Student: One residue stands out on this face of the target: a glutamate on a strand, with a valine on either side of it. The target is ThiS, a bacterial sulfur carrier protein, and the binder is a nanobody. Residues are numbered sequentially along each chain.
Target, ThiS: MIRVVINGEEQSLERPLTVAEYVASLPVNRRWVAVARNGEVVPRHRWHEILIEEGDVVEVVRMVGGGAPRDGTMVVESRGPDQPTGGERV
Starting nanobody: QVQLQESGGGLVQPGGSLRLSCAASGSTSGIYLMGWYRQDPGKGRELVALILGSGRPLYAGSVKGRFTISRDNAKNTVYLEMSSLKPEDTAVYYCNAQASLGGGRDEEFWGQGTQVTVSS

Here is the predicted structure of the unmutated complex.
């Protein structure tokens, strides 16, 4: 078990995960999210090699607009019933 | 309709400092995210820094520890304080804002860009 803060809330993960593994576990469209660890954005091409470990502070942010890669809005919390979803615009 | 006006770019020696400003005007009530991107000729725009609605800053690894993003909500203005500048920081810097239109629609706005050149 490791303890982390994700989008401002404490959570426990069973083990250290790569960013790719963690994002795959979320109900998000991976094409439209950016991830930061400890205040630093993790580039998409490094998601498979960068681990989320004990004590990390992670932000998962939804991006909009016309260019990949784009980084932007806090998506995980924004994907509630009343929030915009990815895939409606290019 | 949001308009973004950047200022503060220029020529500076390696190791120097600059402060960029981005003032938002118009229909700014829907803005929930602002940030800075930069672009080399012939390449796509690269994220430099974001400031989240919570006020949390996020940085690209290449600038973390050297750049500071901040926001003055009363002025709808975002700042990028750049220190320990390196030649590889040379680029056109663009301000970006994202605004909610509701109903799953967001809109993105860009400034015109300000040139930062780091050279001896």
């Amino acid at each position: 078990m490791i303890r982390v803060v994700i989008n401002g809330e404490e959570q426990s993960l069973e083990r250290p995960l790569t960013v790719a593994e963690y994002v795959a576990s979320l109900p998000v469209n991976r094409r439209w999210v950016a991830v930061a660890r400890n205040g630093e954005v993790v580039p998409r091409h490094r998601w498979h090699e960068i681990l989320i470990e004990e004590g990390d502070v992670v932000e998962v942010v939804r991006m909009v607009g016309g260019g990949a890669p784009r980084d932007g809005t806090m998506v995980v919390e924004s994907r509630g019933p009343d929030q915009p979803t990815g895939g409606e615009r290019v | 309709q949001v308009q973004l006006q950047e200022s503060g770019g220029g020529l500076v020696q390696p190791g120097g400092s600059l402060r960029l400003s981005c003032a938002a005007s118009g229909s700014t009530s829907g803005i929930y995210l602002m940030g800075w991107y930069r672009q080399d000729p012939g390449k796509g725009r690269e994220l430099v820094a974001l400031i989240l609605g919570s006020g949390r800053p996020l940085y690209a690894g290449s600038v973390k520890g050297r750049f500071t993003i901040s926001r003055d909500n009363a002025k709808n203005t975002v700042y990028l304080e750049m220190s320990s500048l390196k030649p590889e920081d040379t680029a056109v810097y663009y301000c970006n804002a994202q605004a909610s239109l509701g109903g799953g629609r967001d809109e993105e706005f860009w400034g015109q860009g300000t040139q930062v050149t780091v050279s001896s």
That glutamate is Glu59. What meets it in the starting design?

Tutor: Arg56, in the nanobody's CDR2, forms a salt bridge with it. Nearby in CDR2, Leu52 and Leu58 also lie against Glu59, and the backbone of Tyr59 hydrogen-bonds with the backbone of the target's Gly39 and Val41. From the framework, Leu47 touches Val41, and the Lys64 side chain hydrogen-bonds to the backbone of Asn38. In CDR3, Gln98 and Asp106 rest on Val64, and Glu108 sits against Gly65. The structures, and every gain, loss or null result discussed here, are computed estimates rather than measurements, so whether any of these designs really binds is unknown.

Student: Take the substitution L58H in CDR2 first. How does that variant do?

Tutor: It is much less likely to bind, by the model, so the starting design remains the running best. Leu58 touches Ala36, Gly39 and Glu59 of the target. With His58 the model settles on no reliable placement, so there are no new contacts to read. A likely reason is that a polar ring replaces leucine's oily contact with Ala36.

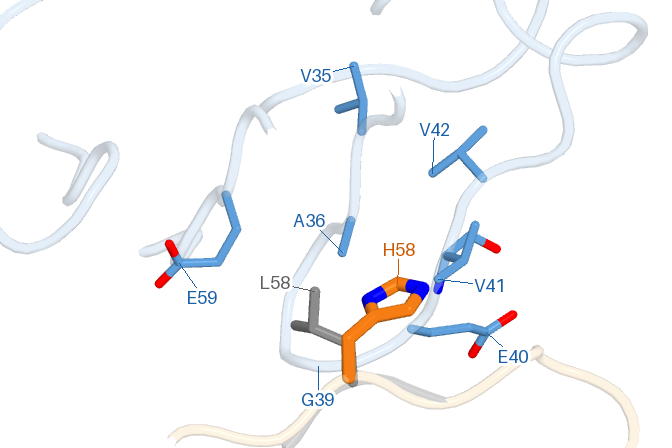
L58H, with the old side chain in gray, the new one in orange and target residues, among them Ala36, Gly39 and Glu59, in blue. These views use one predicted model apiece and draw its polar contacts as dashes; the text follows the consensus of the predictions, so the two can differ.

Student: Next, L33V in CDR1 together with L52I and Y59K in CDR2?

Tutor: Predicted affinity decreases sharply, and the starting design is kept. Leu33 only grazes the target's Asp71, Leu52 lies on Glu59 and Val61, and Tyr59 contributes its backbone pairing. The model gives no dependable position for the new side chains. With three substitutions made at once, the contacts can't show which one does the harm.

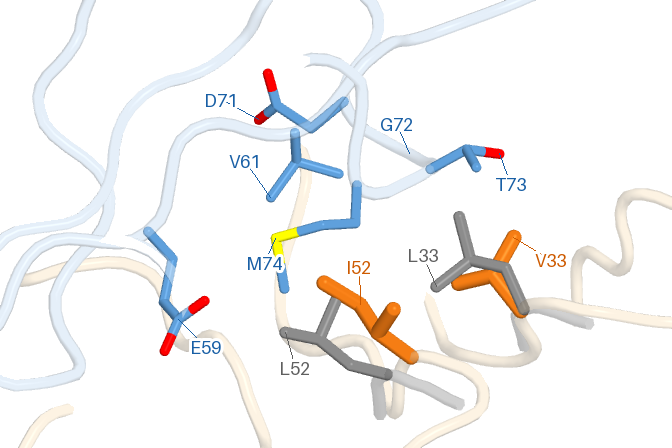
L33V and L52I near the target's Glu59, Val61 and Asp71.

Student: What about P57R alone, also in CDR2?

Tutor: This variant is far less likely to bind, by the model, and is not carried forward. Pro57 has only a marginal contact with the target's Gly39, and Arg57 has no trustworthy placement. So slight a contact doesn't explain so large a predicted loss.

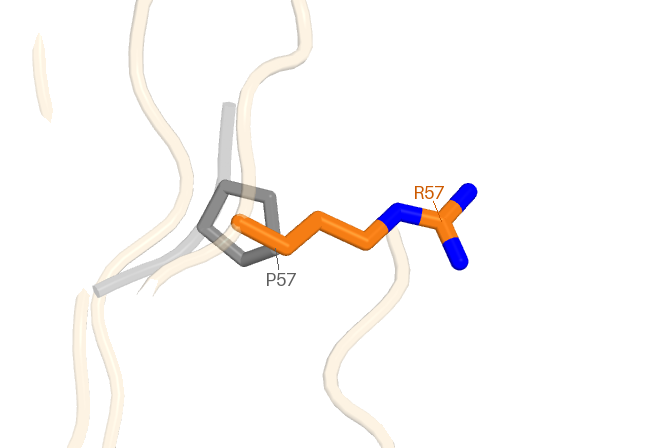
P57R, with no target residue close enough to be drawn.

Student: And L33Y, R56N and Y59F together?

Tutor: Again the predicted affinity falls a long way, so the running best is unchanged. Arg56 holds the salt bridge to Glu59, while Leu33 and Tyr59 play the parts already described. Asparagine is neutral and cannot keep that salt bridge, which may contribute. The other two substitutions came along with it, though, and the pose is too uncertain to divide the blame.

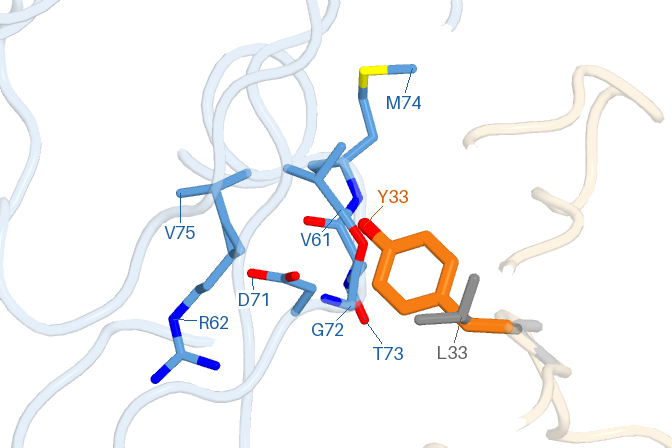
L33Y near the target's Val61, Asp71 and Met74.

Student: Now L58I in CDR2, with Q98G and E108D in CDR3?

Tutor: By the model, this variant is much less likely to bind, and the starting design still leads. Leu58 covers Ala36, Gly39 and Glu59, Gln98 touches Val64, and Glu108 touches Gly65. No replacement contact can be read with confidence. Glycine has no side chain with which to reach Val64, a plausible part of the loss, but the three effects are not separated.

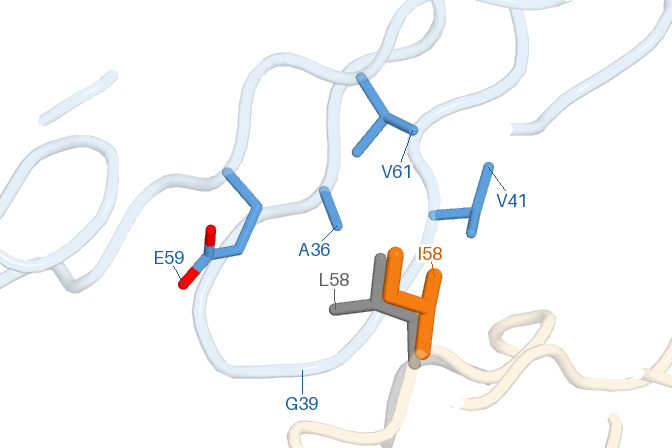
L58I near the target's Ala36, Gly39 and Glu59.

Student: Then R56I in CDR2, plus R105D and D106V in CDR3?

Tutor: Predicted affinity decreases strongly, and none of the three is kept. Arg56 has its salt bridge with Glu59, Arg105 is only marginally in contact with the target's Pro84, and Asp106 rests on Val64. Isoleucine carries no charge to offer Glu59, so losing that pairing probably matters. How much the two CDR3 substitutions add is unknown, since the model finds no firm pose.

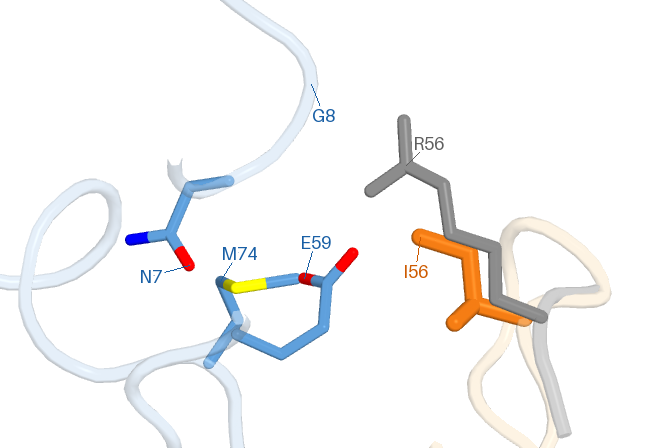
R56I near the target's Glu59 and Met74.

Student: Back to position 57, this time with P57S alone. What happens?

Tutor: It is far less likely to bind, by the model, and proline stays. Serine is small and uncharged, unlike the arginine tried here before, yet the predicted drop is also large. The slight contact with Gly39 accounts for neither result.

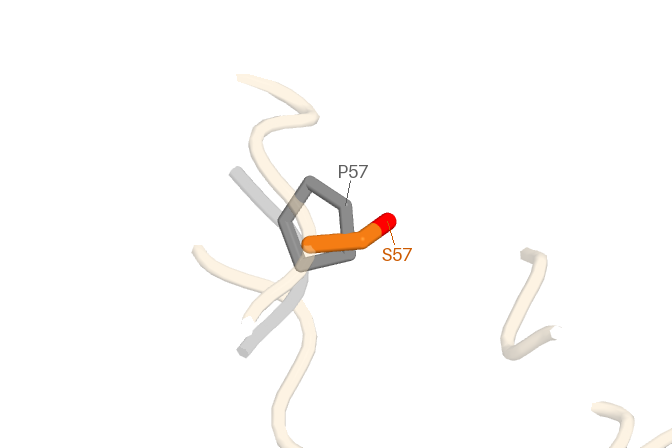
P57S, with no target residue close enough to be drawn.

Student: What of Y32D and L33Y in CDR1 combined with L50A in CDR2?

Tutor: The model expects much weaker binding, so the starting design is retained. Tyr32 has a slight contact with the target's Val64, Leu33 a slight one with Asp71, and Leu50 no steady contact. Such thin contacts don't explain the size of the fall, and the new side chains have no reliable placement.

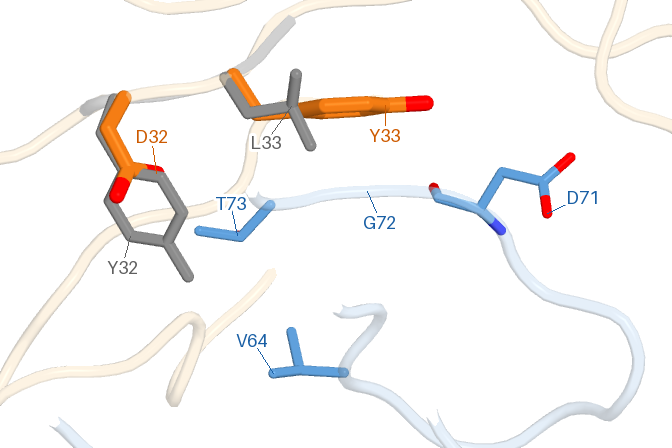
Y32D and L33Y near the target's Val64 and Asp71.

Student: R56K in CDR2, with G103F and E108L in CDR3?

Tutor: This variant is more likely to bind, by the model, and all three substitutions are carried into the new running best. Lys56 keeps the salt bridge to Glu59. Leu108 now lies on the target's Val64 and Val76, where Glu108 had touched Gly65. Phe103, like Gly103, makes no steady contact. The pose also shifts: Leu33 reaches Val61, and the Gln98 side chain hydrogen-bonds to the backbone of Arg62. An oily leucine suits two valines better than a charged glutamate does, which may help, but the gain belongs to the set.

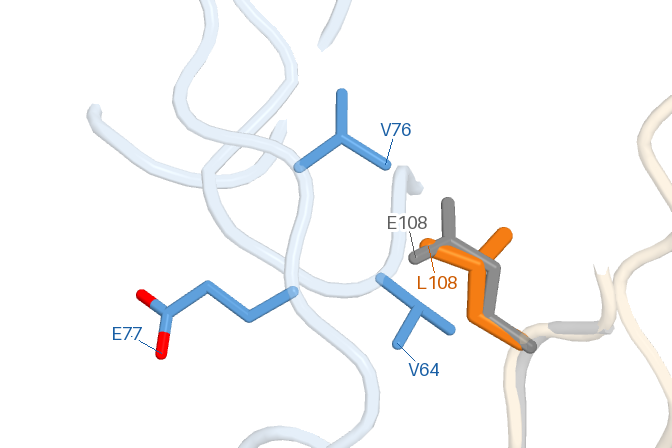
E108L near the target's Val64 and Val76.

Student: Starting from that design, what does L108R do?

Tutor: Predicted affinity decreases sharply, so Leu108 stays. Arg108 still touches Val64, and its side chain hydrogen-bonds to that residue's backbone, but the contact with Val76 is gone and the pose shifts. A charged side chain is probably a poor match for this valine patch, and the added hydrogen bond doesn't make up for it in the prediction.

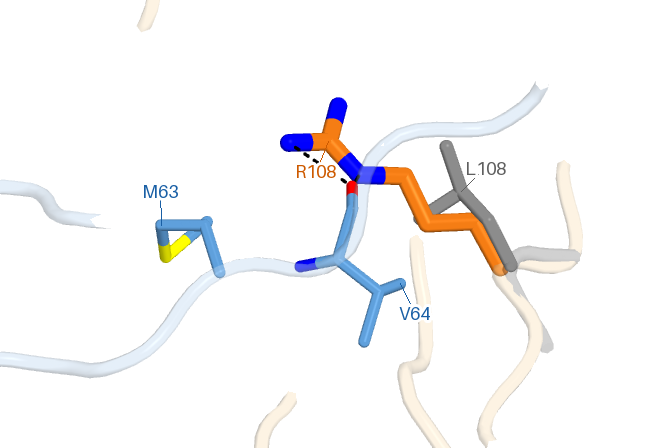
L108R near the target's Met63 and Val64.

Student: And K56I with L58I in CDR2, plus D106S in CDR3?

Tutor: The variant is much less likely to bind, by the model, and the running best holds. Lys56 gives up its salt bridge with Glu59, and Ile56 touches Gly39 instead. Ile58 moves off Ala36, Gly39 and Glu59 onto Val41 and Met74. In the running best, Asp106 has a salt bridge with the target's Arg62; Ser106 has only a backbone hydrogen bond to it. Two charge pairings vanish, a likely cost, though the whole pose differs and no single substitution can be blamed.

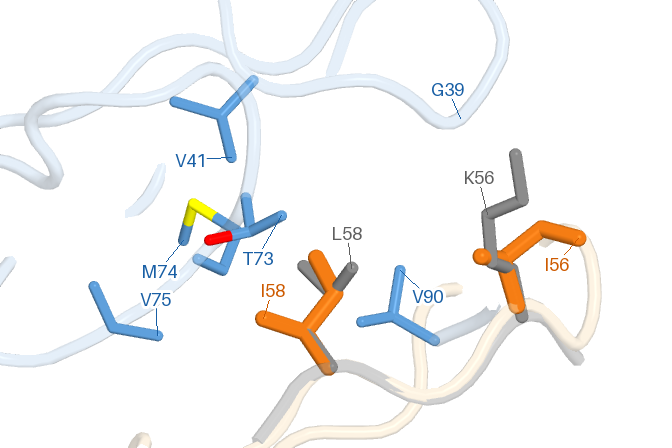
K56I and L58I near the target's Gly39, Val41 and Met74.

Student: L33V was part of an earlier set. What does it do alone?

Tutor: It lowers predicted affinity a great deal, so leucine is kept. In the running best, Leu33 lies against the target's Val61 and Met63; for Val33 the model offers no confident position. Valine is oily too but shorter, so it may fill this contact less well. Here the loss does belong to one substitution.

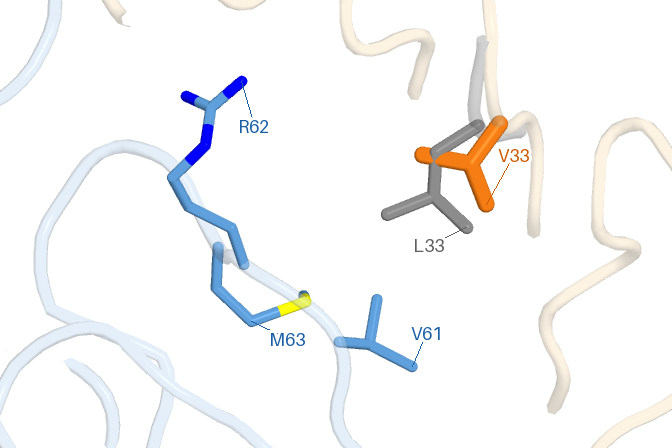
L33V near the target's Val61 and Met63.

Student: P57H and L58V in CDR2, with Q98W in CDR3?

Tutor: Binding is far less likely, by the model, and nothing is carried forward. Leu58 has its usual contacts with Ala36, Gly39 and Glu59. The Gln98 side chain hydrogen-bonds to the backbone of Arg62 and Val64 and also touches Met63. Tryptophan is much bulkier than glutamine and may not fit there, but the separate contributions can't be told apart.

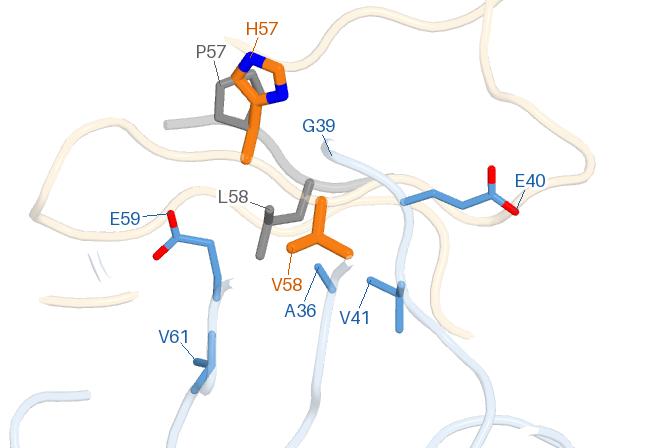
P57H and L58V near the target's Ala36, Gly39 and Glu59.

Student: And L58A, with nothing else changed?

Tutor: Predicted affinity drops steeply, and Leu58 remains. Its contacts with Ala36, Gly39 and Glu59 have no dependable replacement in the model. Alanine is oily but small, so the likely problem is that too little side chain is left to cover this spot.

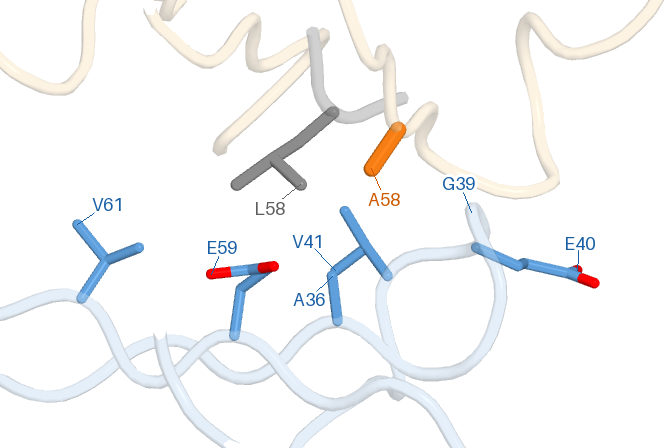
L58A near the target's Ala36, Gly39 and Glu59.

Student: Y59P in CDR2, with D106L and L108I in CDR3?

Tutor: This variant is much less likely to bind, by the model, and the running best is unchanged. Tyr59 pairs through its backbone with Gly39 and Val41, Asp106 has its salt bridge with Arg62, and Leu108 lies on Val64 and Val76. Proline limits backbone hydrogen bonding and leucine has no charge, so either change could hurt. The prediction doesn't separate them, or clear L108I.

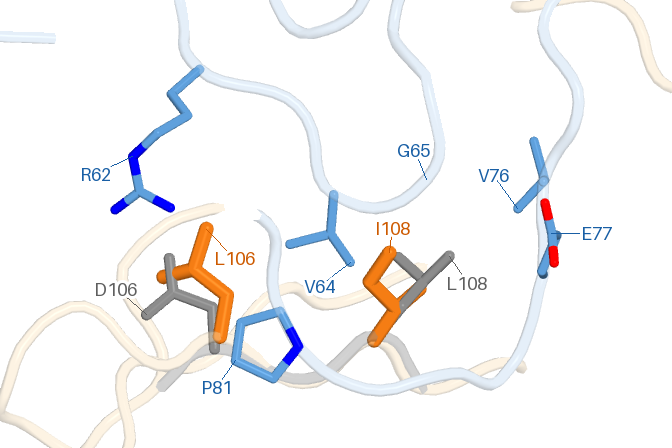
D106L and L108I near the target's Arg62, Val64 and Val76.

Student: Y32M in CDR1, L58Y in CDR2 and D106N in CDR3?

Tutor: The model predicts a large loss of affinity, and all three are dropped. In the running best, Tyr32 hydrogen-bonds to the target's Arg62 and Asp106 forms a salt bridge with it, while Leu58 covers Ala36, Gly39 and Glu59. Methionine and asparagine are both uncharged and less suited to holding an arginine, a plausible cause, but the larger Tyr58 is changed at the same time.

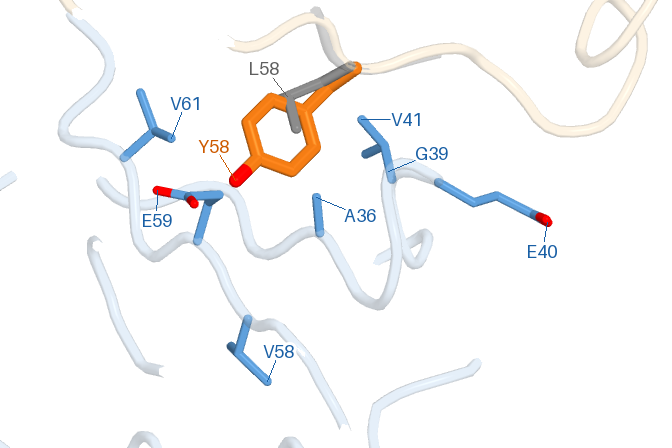
L58Y near the target's Ala36, Gly39 and Glu59.

Student: Position 57 once more, now P57G alone?

Tutor: It is more likely to bind, by the model, and Gly57 joins the running best. Its contact with Gly39 is as slight as proline's was. The pose shifts, and Leu52 loses its contact with Val61. The contacts therefore don't explain the gain. Glycine is more flexible than proline, but so is serine, which fared badly in the starting design, so flexibility alone is not a sufficient account.

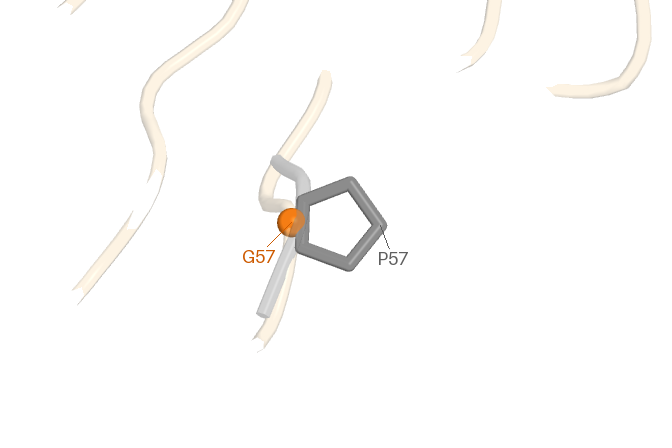
P57G, with no target residue close enough to be drawn.

Student: And R105W in CDR3, on top of that?

Tutor: Predicted affinity decreases sharply, so Arg105 stays. Neither arginine nor tryptophan has a steady contact with the target here, yet the pose comes out different. The contacts leave the loss unexplained.

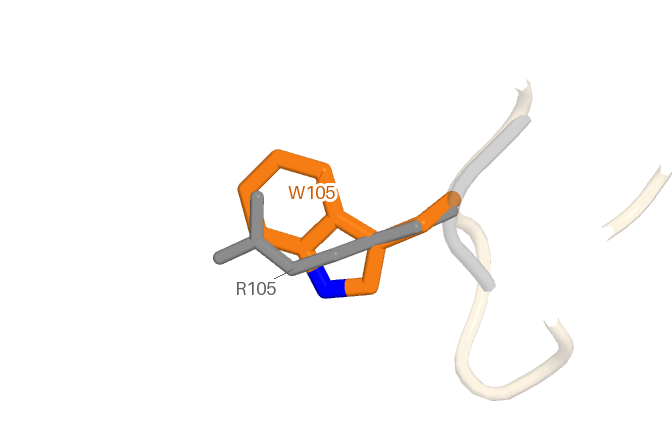
R105W, with no target residue close enough to be drawn.

Student: Which design comes out best overall?

Tutor: The one with R56K, P57G, G103F and E108L. It is more likely to bind than the starting design, by the model, and its predicted interface is held with moderate confidence.
Best design: QVQLQESGGGLVQPGGSLRLSCAASGSTSGIYLMGWYRQDPGKGRELVALILGSGKGLYAGSVKGRFTISRDNAKNTVYLEMSSLKPEDTAVYYCNAQASLGFGRDELFWGQGTQVTVSS

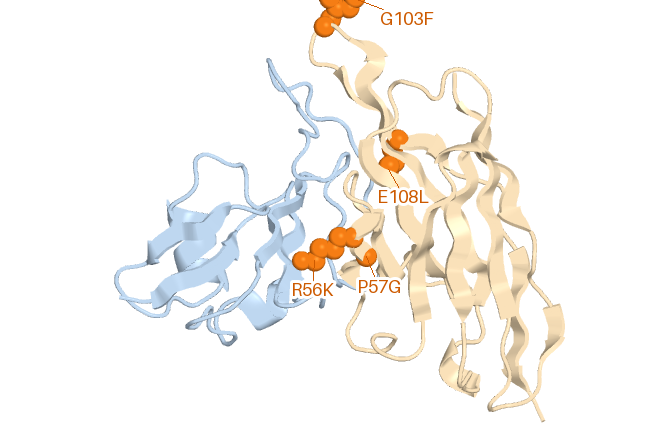
The whole final complex, with the target in pale blue, the binder in pale orange and the side chains that differ from the start as orange spheres.

Student: So what does this target want from a binder?

Tutor: The predictions favor an oily CDR2 and CDR1 surface with a positive charge placed for Glu59. Leucine is the side chain to keep at position 58, against Ala36, Gly39 and Glu59: histidine and alanine each fail alone, and isoleucine, valine and tyrosine fail only within sets, so the case against those three is weaker. Leucine is also favored at 33, facing Val61 and Met63, where valine alone fails.

At 56, keep a positive charge. Lysine holds the salt bridge in the best design, while the sets containing neutral asparagine or isoleucine do poorly. At 108, an oily leucine near Val76 is favored and arginine is to be avoided; isoleucine was tried only in company.

Keep Tyr59, whose backbone pairs with Gly39 and Val41, and Gln98, whose side chain hydrogen-bonds to the backbone of Arg62 and Val64. Asp106 is also worth keeping, though its salt bridge to Arg62 is not among the final design's contacts. Evidence at all three comes only from combined substitutions.

Finally, be careful where contacts are few. Position 57 favors glycine over proline, while arginine and serine failed there in the starting design, and tryptophan at 105 is best avoided. The contacts explain none of these results, so a residue that hardly meets the target still can't be assumed free to change.